A binder for this site has to cover exposed hydrocarbon and aromatic side chains while also accommodating charged neighbours and the backbone groups of an open strand edge. The target is a phage replisome organizer N-terminal domain-containing protein from Acetobacterium, and the starting binder is a 73-residue miniprotein. Every structure here is computed, and every statement about binding comes from a predicted score for the interface, not a measurement.

Target sequence: MDNNKDELYLDLRDDFFDDETIIAIESLPDGFLYLNILIQMYLISLKDEGKIKNNAVTLSYMTEKSIEDVETAIEIFIDYGIIKIMGDGVIDMIPDDGKLKELVWLKRKDTIG

Starting binder: SLTLEEIRERLGPESAEAVEEALRRSDGDLVDVPLPQFFAGQPSDEEPIIRFRRDPSGRLRPEQLYRRPKPPQ

Here is the predicted structure of the unmutated complex.
């Protein structure tokens, strides 16, 4: 492997799906939709070190979910403290003080083996 | 940790089918499962993966989310 770009990945705590915040999201009407969107947004963010542009039209296209569902999911994630909107219209998916900071971690492949 | 039924309910039926296929091919306790229903609007040269670790009861503990190049086939 001679590529200088290291692959980024997310570590998940092994009880991720038992976390009360994750369960609370799933308990909302259409909650499994929002969990699906959250996972997709995490995966999209791996290309930009945990960041994605706050553009519901683009995210709707990328996730194959309606613009309305994406906008609603983003509001939910902000309300729960999972994500933060930065000053330049960028979503921080892994904020240092986020609600899931002890559940989800952004890592580089060469630093963990 | 999750059963196959829980994976179907929380990640969808295509994900559960992918887990079943990955389990049939795996000899160890690490199971890397492609998630074919994710990234439908993204470049097709990578695939999203959820890595599980199988515990002795047969339940699956999530470990990682990552992306990898698709095999050339």
């Amino acid at each position: 492997m001679d590529n200088n770009k290291d692959e980024l990945y997310l570590d998940l705590r092994d009880d991720f799906f038992d976390d009360e915040t994750i369960i609370a999201i799933e308990s909302l009407p259409d909650g499994f939709l929002y969990l699906n969107i959250l996972i997709q947004m995490y995966l999209i963010s791996l290309k930009d070190e945990g960041k994605i542009k706050n553009n519901a039209v683009t995210l709707s296209y990328m996730t194959e979910k309606s613009i309305e569902d994406v906008e609603t999911a983003i509001e939910i994630f902000i309300d729960y403290g999972i994500i933060k909107i930065m000053g330049d219209g960028v979503i921080d998916m892994i904020p240092d003080d986020g609600k899931l900071k002890e559940l989800v971690w952004l890592k580089r492949k060469d630093t963990i083996g | 940790s999750l059963t196959l039924e829980e994976i179907r309910e929380r990640l969808g039926p295509e994900s559960a089918e992918a887990v079943e296929e990955a389990l049939r091919r795996s000899d160890g306790d690490l199971v890397d499962v492609p998630l074919p229903q994710f990234f439908a609007g993204q470049p097709s040269d990578e695939e999203p993966i959820i890595r599980f670790r199988r515990d002795p009861s047969g339940r699956l503990r999530p470990e990682q989310l990552y992306r990898r190049p698709k095999p050339p086939q």

The binder's third strand pairs with target Leu10 and Leu12, its first helix meets target Phe17, and a loop lies against the target helix bearing Gln40. All replacements are in the binder. Each design is compared with the reference, the best design so far, initially the starting binder.

## Design 1: Pro62

Proline 62 to tyrosine alters a third-strand residue resting against target Asp14 and Phe17. Predicted affinity is much lower. No reliable binding geometry emerges, possibly because the large ring does not fit where compact proline sits.

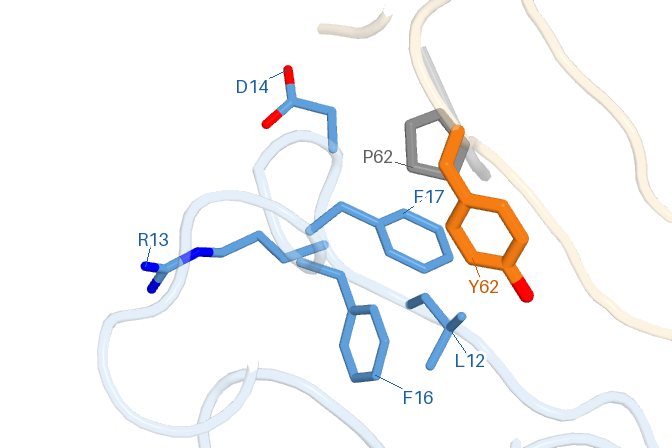
Proline 62 to tyrosine near target Asp14 and Phe17, with the old side chain gray, the new one orange and target residues blue. Here and below, any dashes link polar atoms that lie close in one sampled model; the description keeps to bonds found in a majority of the models.

## Design 2: Ala40 and Gln42

Alanine 40 to serine is combined with glutamine 42 to tyrosine. In this loop, the alanine grazes target Met62 and Glu64, and the glutamine contacts Met62. The design scores below the reference. Serine hydrogen-bonds to target Glu64 and tyrosine keeps the Met62 contact, so the contacts do not explain the decline.

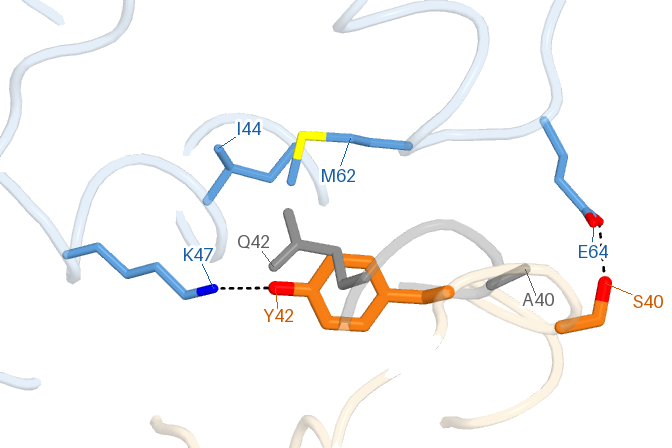
Alanine 40 to serine and glutamine 42 to tyrosine, with target Met62 and Glu64.

## Design 3: Tyr66

Tyrosine 66 to phenylalanine removes the hydroxyl from a third-strand ring lying against target Tyr9. Predicted affinity is essentially unchanged, and the reference stays. Phenylalanine makes the same contact, suggesting that the hydroxyl contributes little.

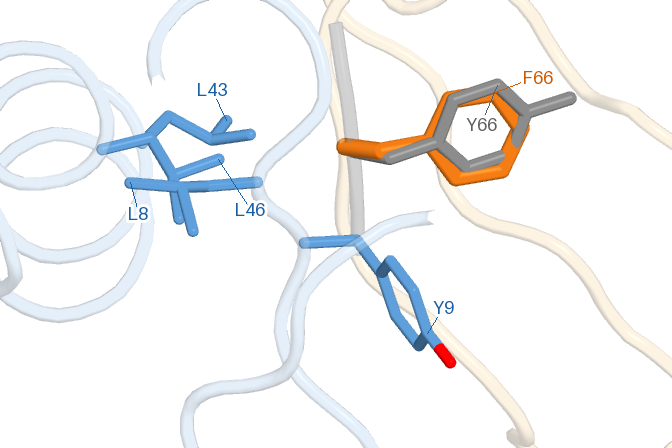
Tyrosine 66 to phenylalanine beside target Tyr9.

## Design 4: Gln64 and Arg67

Glutamine 64 to alanine accompanies arginine 67 to leucine. The glutamine touches target Tyr9, while the arginine contacts target Leu43, Leu46 and the like-charged Lys47, and hydrogen-bonds to the Leu43 backbone. The design scores level with the reference and is not adopted. Alanine still reaches target Tyr9, and leucine keeps Leu46 and Lys47. Relief of charge repulsion may offset the lost hydrogen bond.

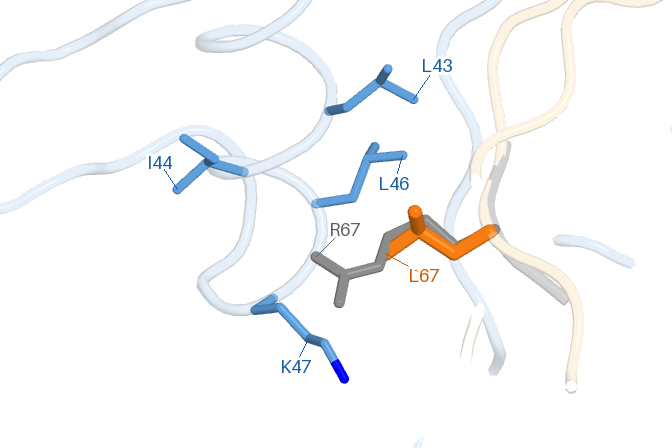
Arginine 67 to leucine near target Leu43, Leu46 and Lys47.

## Design 5: Glu63 and Gln64

The replacements are glutamate 63 to arginine and glutamine 64 to aspartate. The glutamate pairs through its backbone with target Leu12, and the glutamine touches target Tyr9. This design is expected to be a much weaker binder, and the model cannot place it with confidence. Aspartate may be repelled by target Asp11, or arginine by target Arg13, but their effects cannot be separated.

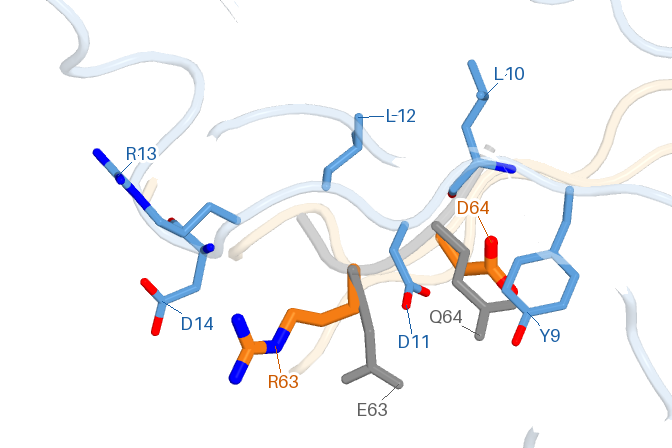
Glutamate 63 to arginine and glutamine 64 to aspartate, overlaid on the earlier design's pose beside target Tyr9 through Asp14.

## Design 6: Leu11 and Phe39

Leucine 11 to methionine is paired with phenylalanine 39 to tyrosine. The leucine meets target Phe17, while the phenylalanine covers target Leu43 and Ile44 and makes a backbone hydrogen bond to Gln40. By the score, the design is far inferior. Methionine retains its contact, but tyrosine keeps only target Ile44, and binder Arg67 loses its packing against target Leu43. A displaced loop is a plausible cause, though methionine may contribute.

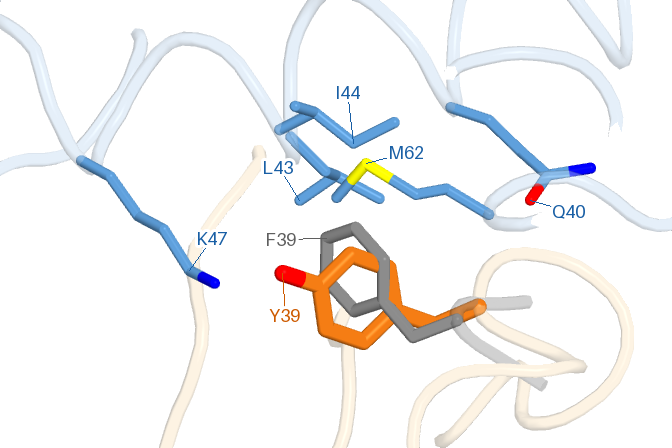
Phenylalanine 39 to tyrosine near target Gln40, Leu43 and Ile44.

## Design 7: Leu65

Leucine 65 to phenylalanine enlarges a third-strand side chain seated among target Leu10, Leu12 and Ile39. The replacement is expected to reduce affinity. The ring keeps these partners and the backbone bond to target Leu10, and adds Tyr42 and Leu43, while binder Arg67 no longer rests on Leu43. The extra contacts may reflect crowding of the pocket.

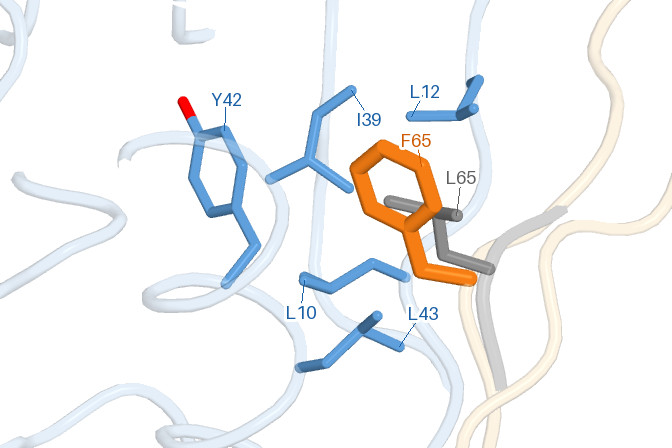
Leucine 65 to phenylalanine among target Leu10, Leu12, Ile39, Tyr42 and Leu43.

## Design 8: Gly41 and Tyr66

Glycine 41 to valine comes with tyrosine 66 to methionine. The loop glycine skims target Tyr61 and Met62, and the tyrosine lies against target Tyr9. Predicted affinity is lower. Both new side chains make only glancing contacts, so the loss of ring packing or of glycine's backbone freedom could be responsible.

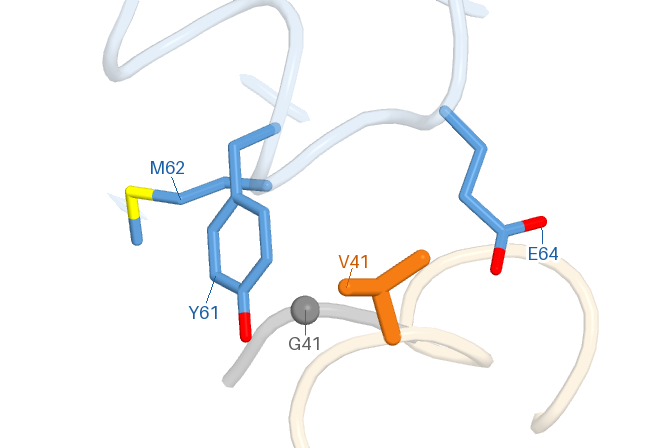
Glycine 41 to valine near target Tyr61, Met62 and Glu64.

## Design 9: Phe39

Phenylalanine 39 to tryptophan places a larger ring at the loop position touching target Gln40, Leu43 and Ile44. The design is expected to be a weaker binder. Of these partners only Leu43 remains, and binder Gln42 leaves target Met62, although binder Ile50 gains target Phe17. The added bulk probably disturbs the loop's approach to the helix.

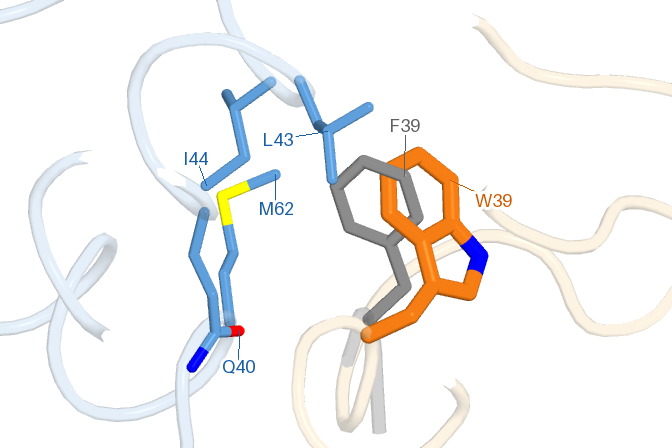
Phenylalanine 39 to tryptophan near target Gln40, Leu43, Ile44 and Met62.

## Design 10: Arg10 and Tyr66

Arginine 10 to proline is combined with tyrosine 66 to histidine. The arginine forms a salt bridge with target Glu26, lies against Phe17 and hydrogen-bonds to its backbone; the tyrosine contacts target Tyr9. The design scores far below the reference. Histidine keeps its contact, but proline instead meets target Phe32, Leu35 and Asn36, and binder Leu11 loses target Phe17. Proline probably distorts the first helix as well as removing its polar anchors, though it is not tested alone.

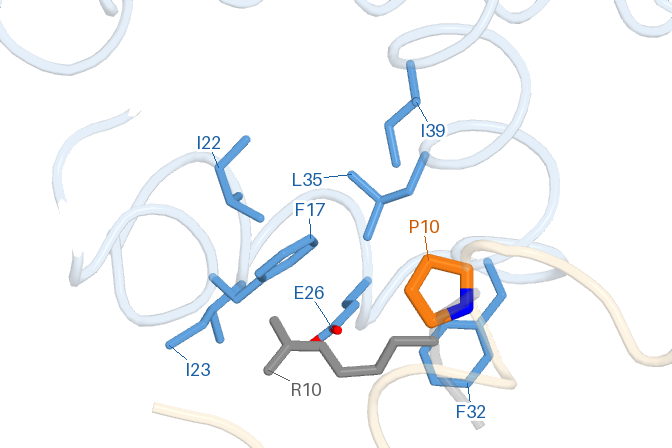
Arginine 10 to proline near target Phe17, Glu26, Phe32 and Leu35.

## Design 11: Leu65 and Arg67

Leucine 65 to tyrosine accompanies arginine 67 to phenylalanine. The leucine sits among target Leu10, Leu12 and Ile39, and the arginine along target Leu43, Leu46 and Lys47. Predicted affinity is much lower. Both rings retain those packing partners, and tyrosine adds target Leu43. Since a ring at position 65 is unfavorable by itself in design 7, crowding there, with a poorly solvated hydroxyl, is the likelier cause.

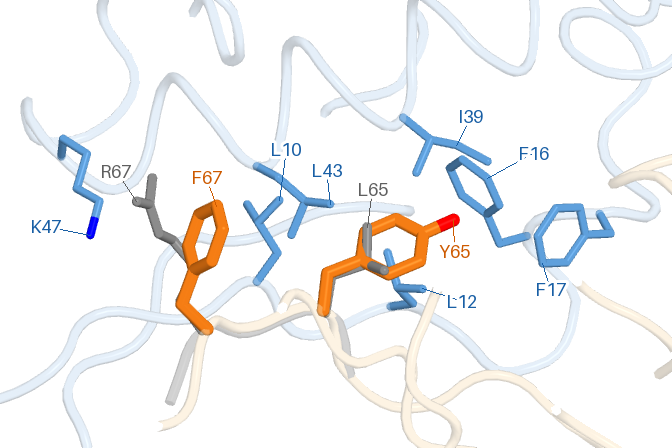
Leucine 65 to tyrosine and arginine 67 to phenylalanine, with target Leu10, Leu12, Ile39, Leu43 and Lys47.

## Design 12: Phe39 and Arg67

Phenylalanine 39 to lysine is paired with arginine 67 to phenylalanine. Both original residues contact target Leu43, with the phenylalanine also touching target Ile44 and the arginine lying near Leu46 and Lys47. The design scores above the reference and takes its place, carrying both replacements forward.

Lysine keeps the backbone bond to target Gln40 and reaches Glu64, while the new ring covers target Leu43 and Lys47. Binder Ala40 gains a backbone bond to target Gln40, and binder Glu9 and Arg10 reach target Phe32. Better charge matching may explain the gain, as a positive charge arrives near a glutamate and another leaves a lysine, but neither replacement can be credited alone.

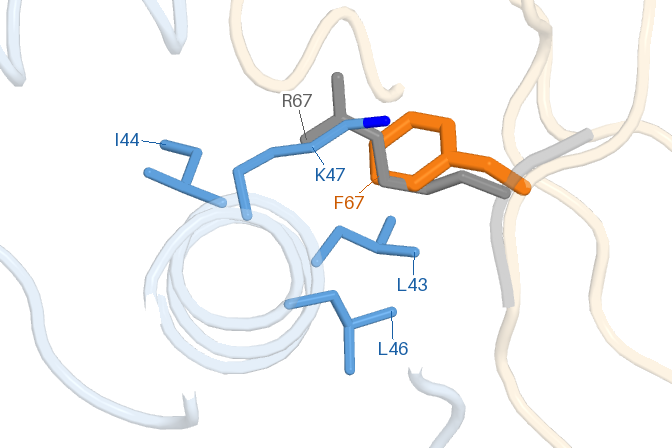
Arginine 67 to phenylalanine near target Leu43, Leu46 and Lys47.

## Design 13: Leu65

Leucine 65 to valine shortens the side chain that, in the new reference, contacts target Leu10, Ile39 and Leu43. This is expected to reduce affinity sharply. Valine preserves the strand pairing and touches target Leu10, Leu12 and Leu43, but misses Ile39, which suggests an underfilled pocket.

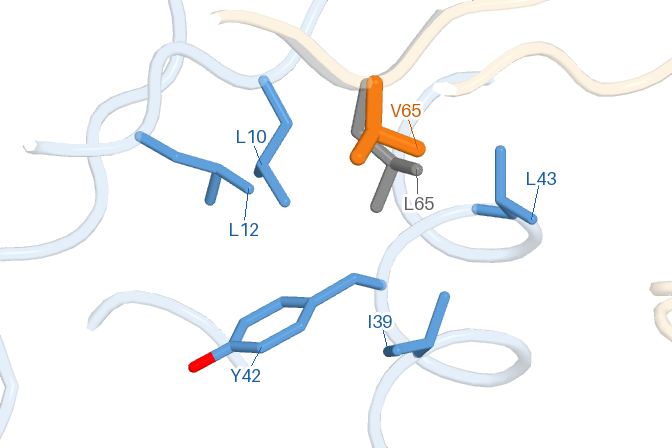
Leucine 65 to valine among target Leu10, Leu12, Ile39 and Leu43.

## Design 14: Glu46

Glutamate 46 to tyrosine removes a second-strand charge that pairs with target Lys47 but also lies near target Glu7. The design is inferior by the score. Tyrosine finds no stable partner, and binder Phe67 loses target Lys47. The salt bridge apparently outweighs the nearby repulsion and may hold the lysine against that ring.

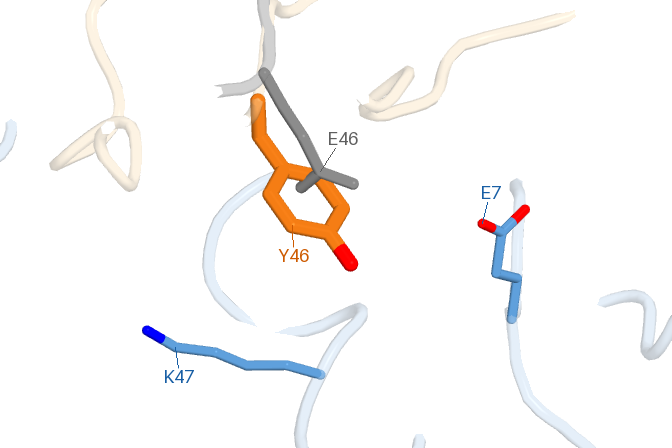
Glutamate 46 to tyrosine near target Glu7 and Lys47.

## Design 15: Gln37

Glutamine 37 to glutamate adds a charge to a loop residue in only light contact with target Asn36 and Gln40. Predicted affinity is higher, and this design becomes the reference. The glutamate hydrogen-bonds to target Asn36 through its backbone, so the side chain may help indirectly by settling the loop.

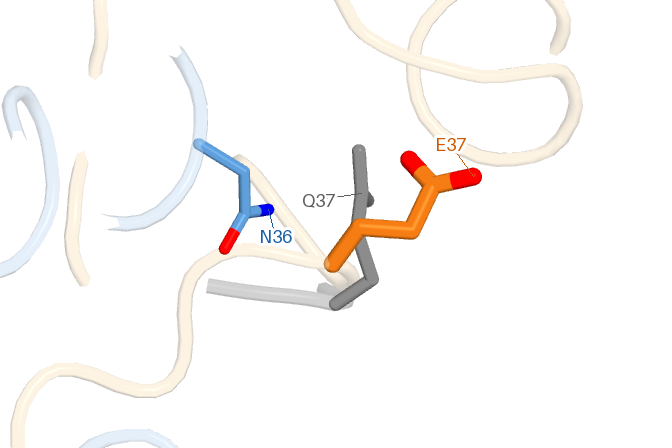
Glutamine 37 to glutamate beside target Asn36.

## Design 16: Glu63

Glutamate 63 to methionine changes a residue whose backbone pairs with target Leu12. The design scores about the same as the reference, which is retained. The pairing persists, although binder Ile50 loses target Phe17. This position seems to contribute mainly through its backbone.

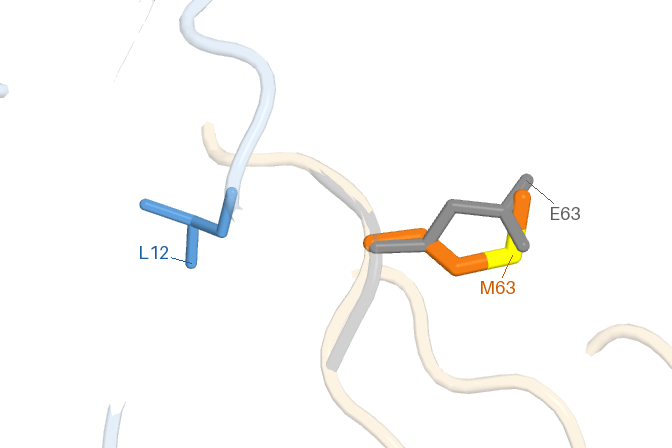
Glutamate 63 to methionine beside target Leu12.

## Design 17: Leu65

Leucine 65 to alanine trims the side chain now contacting target Leu10, Leu12 and Ile39. The result is expected to be a far weaker binder. Alanine keeps the backbone bond but touches only target Leu10, and binder Ile50 loses target Phe17. Strand pairing apparently cannot compensate for a vacant hydrophobic pocket.

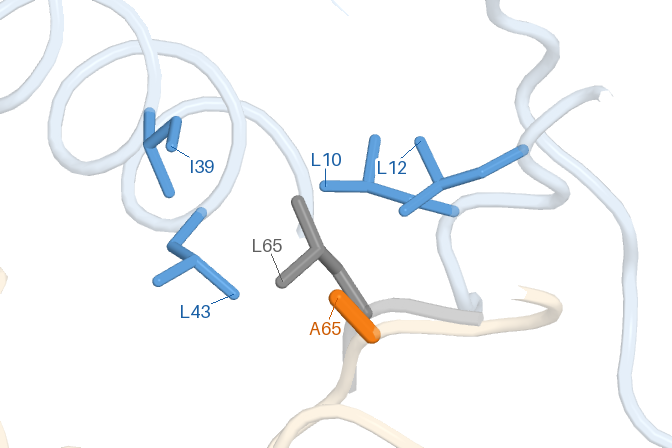
Leucine 65 to alanine among target Leu10, Leu12, Ile39 and Leu43.

## Design 18: Phe38 and Tyr66

Phenylalanine 38 to arginine comes with tyrosine 66 to leucine. The phenylalanine lies against target Asn36, Ile39 and Gln40, and the tyrosine against target Tyr9. Predicted affinity is much lower, with no dependable arrangement of the complex. Losing either ring could matter, and a charge beside target Ile39 may be costly.

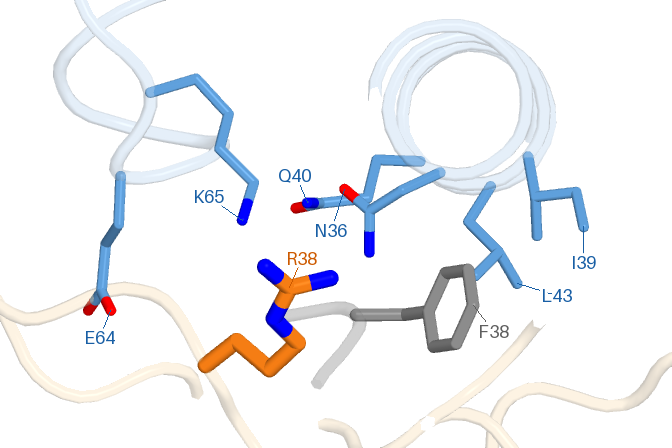
Phenylalanine 38 to arginine, overlaid on the earlier design's pose near target Asn36, Ile39 and Gln40.

## Design 19: Lys39 and Arg61

The replacements are lysine 39 to aspartate and arginine 61 to lysine. The original lysine contacts target Gln40 and Glu64, and the arginine forms a salt bridge with target Asp14. The design is far inferior by the score. That bridge survives, but aspartate makes no lasting contact, binder Ala40 loses target Gln40, and binder Arg10 loses target Phe32. Repulsion from target Glu64 probably dislodges the loop, although an effect at position 61 is not excluded.

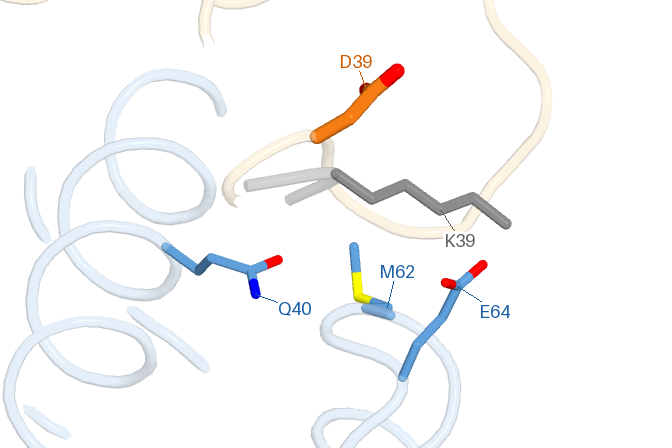
Lysine 39 to aspartate near target Gln40, Met62 and Glu64.

## The resulting binder

Design 15 is the best overall, combining glutamine 37 to glutamate, phenylalanine 39 to lysine and arginine 67 to phenylalanine. It scores far above the starting binder, and its interface is predicted with confidence.

Final binder: SLTLEEIRERLGPESAEAVEEALRRSDGDLVDVPLPEFKAGQPSDEEPIIRFRRDPSGRLRPEQLYFRPKPPQ

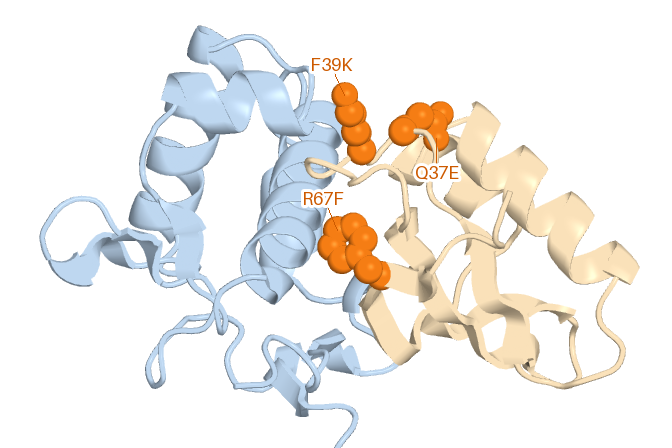
The final complex, with the target pale blue, the binder pale orange and side chains that differ from the start as orange spheres.

## What the target wants

The predictions favor a binder strand paired with target Leu10 and Leu12, with leucine at binder position 65 filling the pocket they form with Ile39. Both smaller and aromatic side chains there lower predicted affinity. The strand also favors proline over tyrosine at 62 and accepts either tyrosine or phenylalanine at 66, against target Tyr9, while position 63 tolerates methionine.

Around this core, the predictions favor matched charges: binder Glu46 with target Lys47 and, on evidence from paired replacements, binder Arg10 with target Glu26 and binder Lys39 near target Glu64, accompanied by Phe67 over target Leu43. In the binder loop, glutamate is preferred at 37, and Phe38 is best kept, though it is never changed alone. Tryptophan at 39 is disfavored, as are the combinations that put tyrosine or aspartate there, proline at 10, or arginine and aspartate at 63 and 64.